The target is a DUF4276 domain-containing protein from Streptosporangiaceae.

Target sequence: MIDPITIASIVEGDGEVSALPVLLRRIAETLSVWNVRIPPPRRIPRSKLIAPGGVEDAVLQASYQVTGTGGILLLIDSDDDCPASLGPALLQRAREARGDRGTSVVLAHREFEAWFLAAAASLSGCRGLADPLDPPPDPEGIRGAKEWLSARKTDGTPYKPTVDQAGLVGAFDMEQARKAAPSFDKFWRDVERLLRGGA

Starting antibody Fv, numbered sequentially along each chain (H: heavy, L: light; target residues have no prefix): VH: EVQLVESGGGLVQPGGSLRLSCEASEIDFDYYNMNWVRQAPGKGLEWVSIIFFDGDINYADSVKGRFTISRDNSKNTMYLQMNSLRAEDTAVYYCARDIQLFQFDFWGQGTLVTVSS VL: QSVLTQPPSVSAAPGQKVTISCSGSSSGIRFFMASWYQQLPGTAPKLLIYDSGQRPSGIPDRFSGSKSGTSATLGITGLQTGDEADYYCGTIDFPKIQAVFGGGTKLTVL

Modelled complex:
Amino acid sequence: MIDPITIASIVEGDGEVSALPVLLRRIAETLSVWNVRIPPPRRIPRSKLIAPGGVEDAVLQASYQVTGTGGILLLIDSDDDCPASLGPALLQRAREARGDRGTSVVLAHREFEAWFLAAAASLSGCRGLADPLDPPPDPEGIRGAKEWLSARKTDGTPYKPTVDQAGLVGAFDMEQARKAAPSFDKFWRDVERLLRGGA
Amino acid sequence: EVQLVESGGGLVQPGGSLRLSCEASEIDFDYYNMNWVRQAPGKGLEWVSIIFFDGDINYADSVKGRFTISRDNSKNTMYLQMNSLRAEDTAVYYCARDIQLFQFDFWGQGTLVTVSS
Amino acid sequence: QSVLTQPPSVSAAPGQKVTISCSGSSSGIRFFMASWYQQLPGTAPKLLIYDSGQRPSGIPDRFSGSKSGTSATLGITGLQTGDEADYYCGTIDFPKIQAVFGGGTKLTVL
């Protein structure tokens, strides 16, 4: 009867295509937002997004999926060469293309998997990970979070970014991740804003 | 219109092998996860295996170690290699396209595998 | 492995409403990831509902889906004799990243 709240999303990594919708649905459930639509993310390589016109085209295409309230979420990884202004610059470009939609740009510090490292204790024994699984002291400072996870698999398989990422986002303790990963806390707050009607 | 066509079913003895194929008609095959789902005669649906768009793989516990899923995106085709077949593997095998983590929007018509001595 | 429980059968008269429940200890249902399939005799399953409440194109709005906690519900109004079929719910088992289905419900239209 009432149109759902839609979060249309853009990601750069293959694993996030499956994982991000799960994470968004978990947050919606936690916030008791029941009428939600999470279309499959659009995967666009980072270099294409950053290039002139890239984020503008991506946001325009995603905006056609937003049929009511809600908005657009762009999730990319930062790297060592990433200027501090990248997130704000991409957000401004996105708003200039579709200023009438709520839009969020979130940079996962280095890798999406840093959010799992931040909540590693809650993932003990999950998907073949060690039990106990102790978080590193600086989860977002780890170079090679995927390799960190692979090294702690005890079942003879490496970390598989697409299948394991989906499983871990279904299991990890989001409050632990919020406390230990500032980029996840921003992600949470931005998703909450989009779910509450955008802006 | 999306069409999925399975082939390769038949009668096989216990311990034998079969290779199933699923050919898709859509040009965007390489953007989708693909699945095998089976249904024993008179029984319900049982998920068998997934191959993700990027090649990551998972299996039901009942087939792990005996079945191997694969895909050839240049041919819009998914395969299921079934080894060490058992009577309980007797079923119609469907291929199914995956909207998002095990929500199957298109199904083939199935191919029957019968494992009997 | 997660277990999804459906009633084995339901029946109602043409024009009536029926609901089919699907329940279990599955976080997939909790996270709005339930799907419903219709299987007419001798045919492949057909998707009716995804994301617990969304209809694919071509599915009439007399089919509806909802969830409450770990319980999903399929609703069918204005029953027609052509609705006589087996109905399956499905979701993801997050610990294993596997699909799980309910045992199926046979709908009889009397």

All structures and binding effects described here come from computed models of the complex, not from measurements.

## Mutant 1

The first mutation is I to M at position L:97, in CDR-L3, where the isoleucine lies against R127, V163, A166 and G167. Predicted affinity is much higher, and this mutant becomes the template. Methionine touches the same four residues, so the contacts alone do not explain the gain. Its longer, unbranched side chain may simply fit this largely nonpolar patch better.

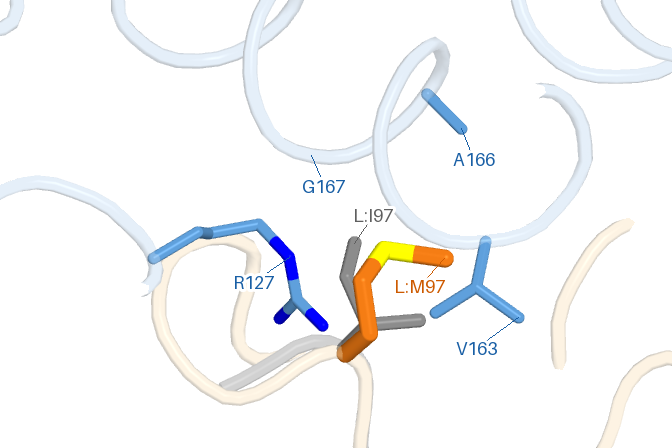
I to M at L:97 beside R127, V163, A166 and G167, with the old side chain gray, the new one orange and target residues blue. Throughout, dashed lines are the polar contacts of just the one model drawn; the text counts only contacts that most of the models share.

## Mutant 2

This mutant combines F to D at H:53, D to E at H:54, F to H at L:32 and M to E at L:97. H:F53 covers D14 and V17, while H:D54 sits near D14 and hydrogen-bonds to T162. L:F32 touches R25, E29 and W34, and L:M97 occupies the V163 patch.

The predicted effect is strongly negative, and the complex cannot be modelled reliably. Another acid near D14 and a charge on the nonpolar patch are both plausible causes.

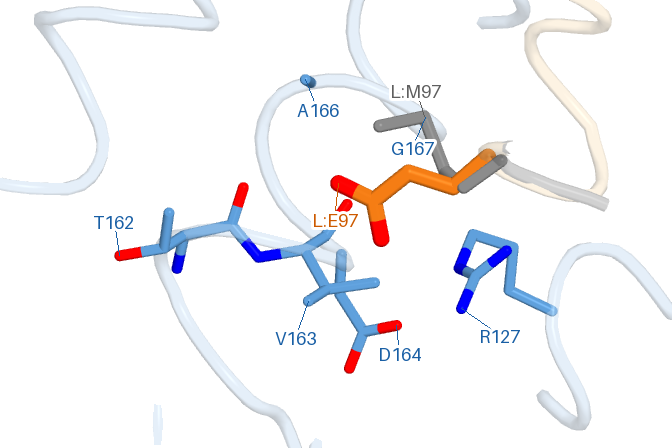
M to E at L:97, laid onto the template's pose, with R127, V163, A166 and G167.

## Mutant 3

Here the mutations are F to W at H:53, D to K at H:56 and F to E at L:31. H:F53 contacts D14 and V17, and L:F31 contacts R26. H:D56, in CDR-H2, rests on T162 and V163 and hydrogen-bonds to the T162 backbone.

Together they are predicted to diminish binding sharply, leaving the antibody's placement uncertain. Lysine cannot accept aspartate's hydrogen bond, but either aromatic replacement could also be responsible.

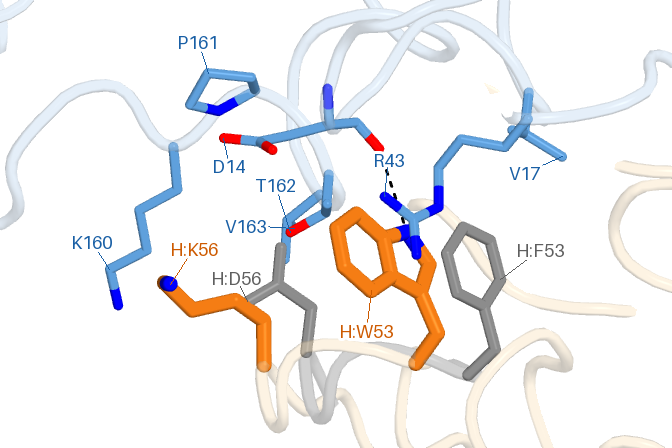
D to K at H:56 and F to W at H:53, near D14, V17, T162 and V163.

## Mutant 4

The single mutation I to V at H:57 trims a CDR-H2 residue that only grazes V163. Predicted affinity is essentially unchanged, and the template is kept. Valine is just as peripheral, which probably explains the indifference, although neighbouring H:D56 loses its bond to the T162 backbone.

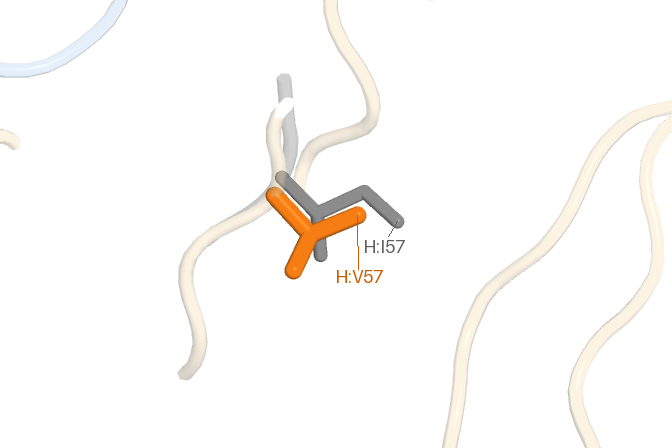
I to V at H:57, with no target residue close enough to draw.

## Mutant 5

Next come I to M at H:57, F to Q at L:31, F to V at L:94 and M to W at L:97. H:I57 is marginal and L:F31 touches R26. In CDR-L3, L:F94 meets V22 and G170, and L:M97 covers the V163 patch.

Predicted affinity is far lower, with no dependable docking arrangement. Losing two aromatic contacts may be costly, and tryptophan may be too bulky at L:97, but these effects cannot be separated.

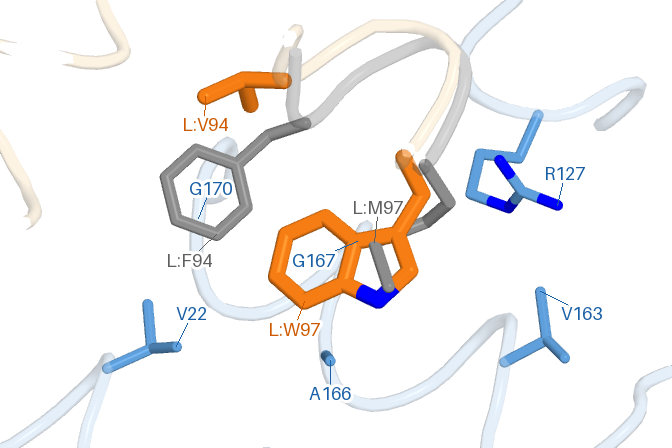
M to W at L:97 and F to V at L:94, laid onto the template's pose, with V22, R127, V163 and G170.

## Mutant 6

This mutant carries D to N at H:56, Q to M at H:100 and F to V at L:94. H:D56 engages T162 and V163, and L:F94 spans V22 and G170. H:Q100, in CDR-H3, touches P21 and hydrogen-bonds to R25.

The predicted effect is large and negative. H:N56 still bonds to T162, H:M100 meets P21 and P40 but gives up the R25 bond, and L:V94 reaches only G167. Elsewhere, H:F52 loses V163 and L:F31 loses R26. The smaller side chain at L:94 and the missing charge at H:56 are both suspects.

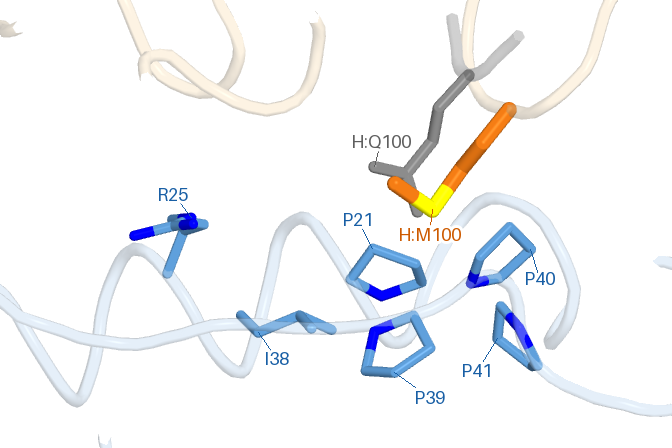
Q to M at H:100, with P21, R25 and P40.

## Mutant 7

The mutations are D to S at H:30, D to N at H:54, Q to M at L:54 and A to L at L:99. H:D54 bonds to T162 but lies close to the like-charged D14. L:Q54, in CDR-L2, brushes V36 and R37, and the other two make no consistent contact.

The set is predicted to boost binding, and all four enter the template. H:N54 now hydrogen-bonds to D14, and L:M54 settles against R37, while H:S30 and L:L99 stay clear of the target. H:Q100 also shifts its bond from R25 to the I38 backbone. Turning a repulsion into a hydrogen bond at H:54 is the likeliest explanation, though that mutation is not tested alone.

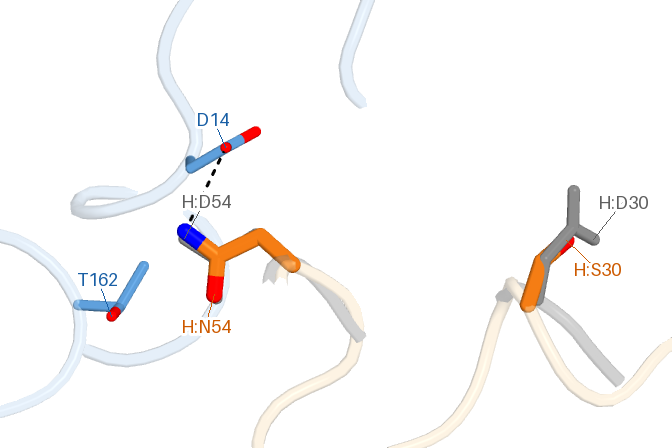
D to N at H:54 and D to S at H:30, with D14 and T162.

## Mutant 8

Here N to S at H:33 accompanies N to W at H:54 and L to M at H:101. H:N54 bonds to D14 and touches T162. H:N33 lightly contacts S18, as H:L101 does V22 and A166.

Predicted affinity falls steeply. H:W54 spreads over D14, S18 and T162 without the hydrogen bond, H:M101 reaches S18 and V22, and H:S33 makes no lasting contact. H:F52 loses T162 and V163, and H:F53 loses D14, suggesting that the indole crowds its neighbours off the target.

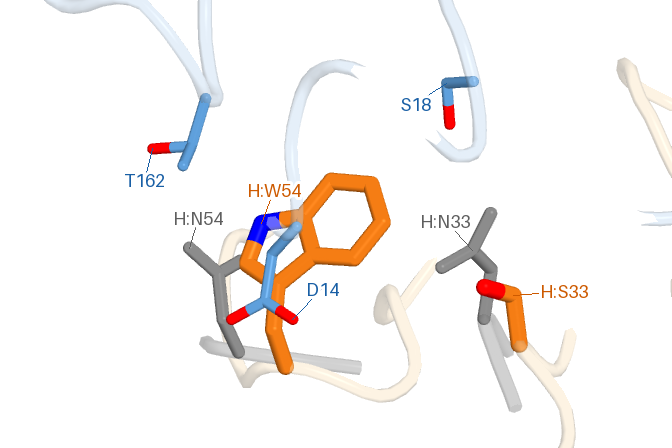
N to W at H:54 and N to S at H:33, with D14, S18 and T162.

## Mutant 9

This mutant has I to L at H:99, Q to L at H:100 and M to L at L:33. H:I99 skims P40, H:Q100 bonds to the I38 backbone, and L:M33, in CDR-L1, lies against V22 and R25.

The predicted effect is positive, and the three leucines join the template. H:L100 rests on P21 and P40, whereas H:L99 and L:L33 make only glancing contacts. Elsewhere, H:F53 gains R43 and L:R30 bonds to the S122 backbone, while L:F32 loses V22, R25 and R26. A nonpolar side chain plausibly suits the two prolines, but methionine reached them too in mutant 6, so that contact guarantees nothing.

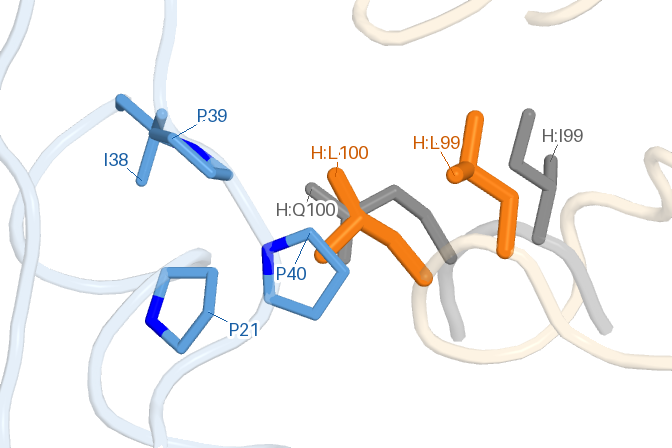
Q to L at H:100 and I to L at H:99, with P21, I38 and P40.

## Mutant 10

The mutations are D to T at H:56, L to I at H:99, L to P at H:100 and Y to F at L:50. H:D56 holds T162 and V163, and H:L100 covers P21 and P40. H:L99 and the framework residue L:Y50 are at the fringes of P40 and R37, respectively.

Predicted affinity is much lower, and the binding mode is unresolved. Proline could distort CDR-H3, and threonine may be a poor substitute for the H:56 carboxylate.

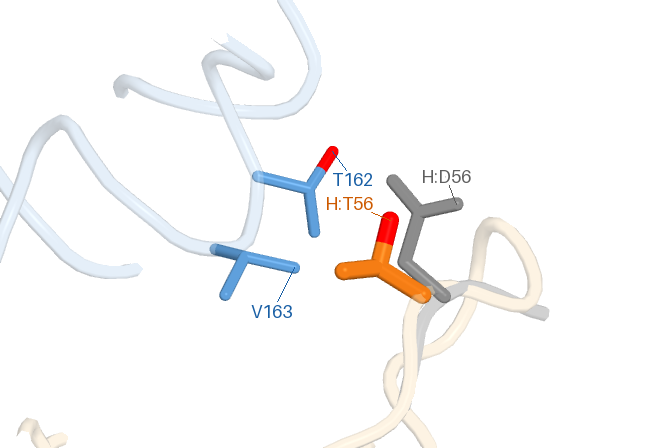
D to T at H:56, laid onto the template's pose, with T162 and V163.

## Mutant 11

F to I at L:31 replaces a CDR-L1 ring that now lies across V22, R25 and R26. This mutation is predicted to diminish binding. Isoleucine makes no persistent contact, and L:R30 loses its bonds to the S122 and A171 backbones. L:F32 picks up R25, R26 and E29, apparently without compensating. A flat ring probably suits the arginine side chains better than a short, branched group.

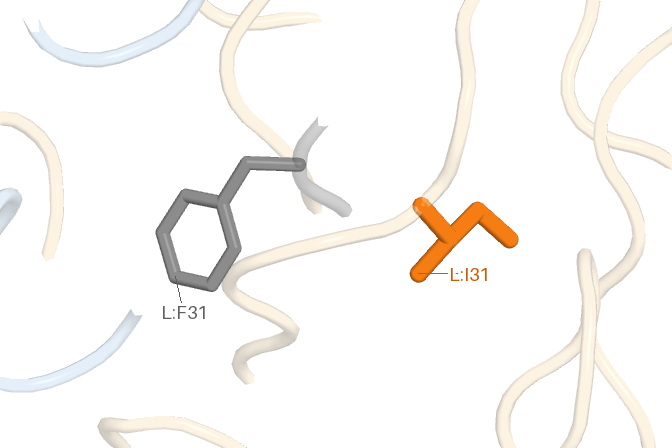
F to I at L:31, with the old binder laid onto the new pose and no target residue close enough to draw.

## Mutant 12

D to Q at H:56 is tried alone, at the aspartate that bonds to T162 and touches V163. The predicted effect is strongly negative. Yet glutamine bonds to the backbones of both residues and also reaches K160. The visible losses lie elsewhere: H:F53 leaves R43, and L:R30 releases S122 and A171. The longer side chain may shift the whole antibody, and the lost charge may matter too.

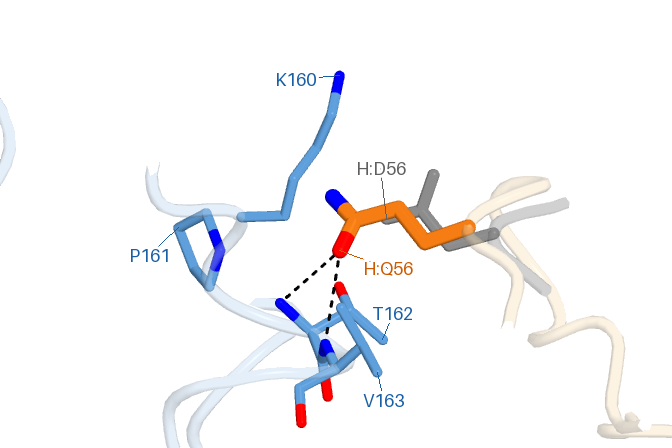
D to Q at H:56, with K160, T162 and V163.

## Mutant 13

This mutant combines D to G at H:56, R to M at L:30 and Y to H at L:50. H:D56 engages T162 and V163. L:R30 bonds to the S122 and A171 backbones and touches D173, while L:Y50 just reaches R37.

Predicted affinity drops substantially. Glycine retains only faint contact, and neither L:M30 nor L:H50 stays on the target. Removing hydrogen bonds from both chains at once probably accounts for the loss.

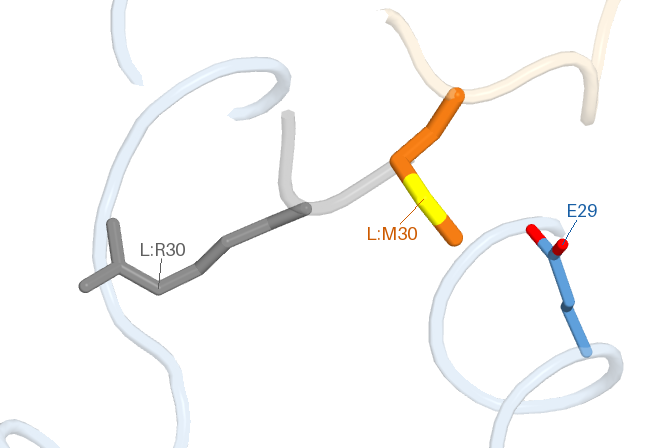
R to M at L:30, with the old binder laid onto the new pose and E29 shown.

## Mutant 14

The mutations are F to Q at H:52, R to S at L:30, D to Y at L:51 and M to Q at L:97. H:F52 lies on T162 and V163, L:R30 bonds to S122 and A171, L:D51 forms a salt bridge with R25, and L:M97 covers the V163 patch.

They are predicted to diminish binding severely, and no trustworthy arrangement emerges. Two nonpolar contacts turn polar and two charged partners disappear, so any of the four could contribute.

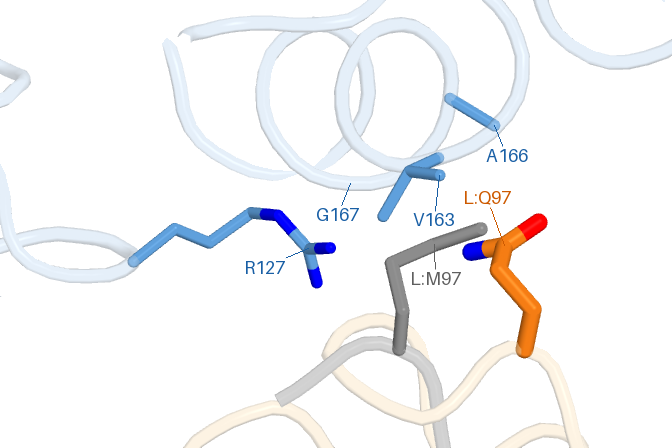
M to Q at L:97, with R127, V163, A166 and G167.

## What the predictions favor

The best design is mutant 9, which also carries the mutations of mutants 1 and 7. Its interface is confidently modelled, and its predicted affinity is far higher than that of the starting antibody.

Final sequence: VH: EVQLVESGGGLVQPGGSLRLSCEASEIDFSYYNMNWVRQAPGKGLEWVSIIFFNGDINYADSVKGRFTISRDNSKNTMYLQMNSLRAEDTAVYYCARDLLLFQFDFWGQGTLVTVSS VL: QSVLTQPPSVSAAPGQKVTISCSGSSSGIRFFLASWYQQLPGTAPKLLIYDSGMRPSGIPDRFSGSKSGTSATLGITGLQTGDEADYYCGTIDFPKMQLVFGGGTKLTVL

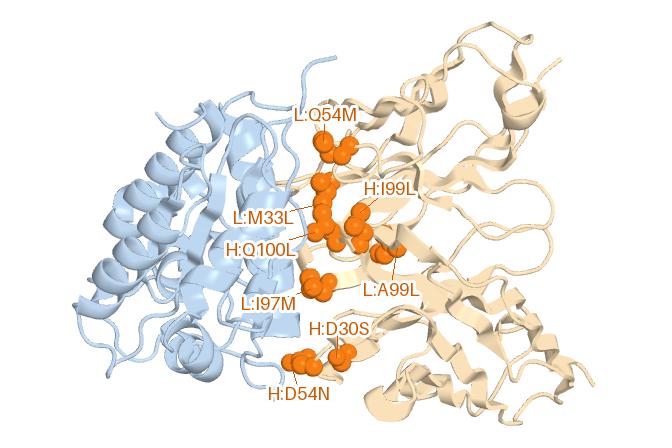
The whole final complex, with the target pale blue, the binder pale orange and side chains that differ from the start as orange spheres.

Single mutations give the firmest guidance. The predictions favor methionine at L:97 against R127, V163, A166 and G167, and phenylalanine at L:31 across V22, R25 and R26. They also favor aspartate at H:56 beside T162 and V163: every mutant replacing it has much lower predicted affinity, though only glutamine is tested alone.

Combined mutations suggest a small, neutral hydrogen-bonding residue at H:54 facing D14, and leucine at H:100 against P21 and P40. The model also supports keeping the aromatic rings at H:52, H:53 and L:94, arginine at L:30 for the S122 and A171 backbones, and the acid at L:51 for R25.

The changes to avoid, by these predictions, are shrinking the L:31 ring and replacing H:D56, even with a residue that makes more hydrogen bonds. Less certainly, they disfavor acids near D14, tryptophan at H:54, proline at H:100, and polar or very bulky side chains at L:97.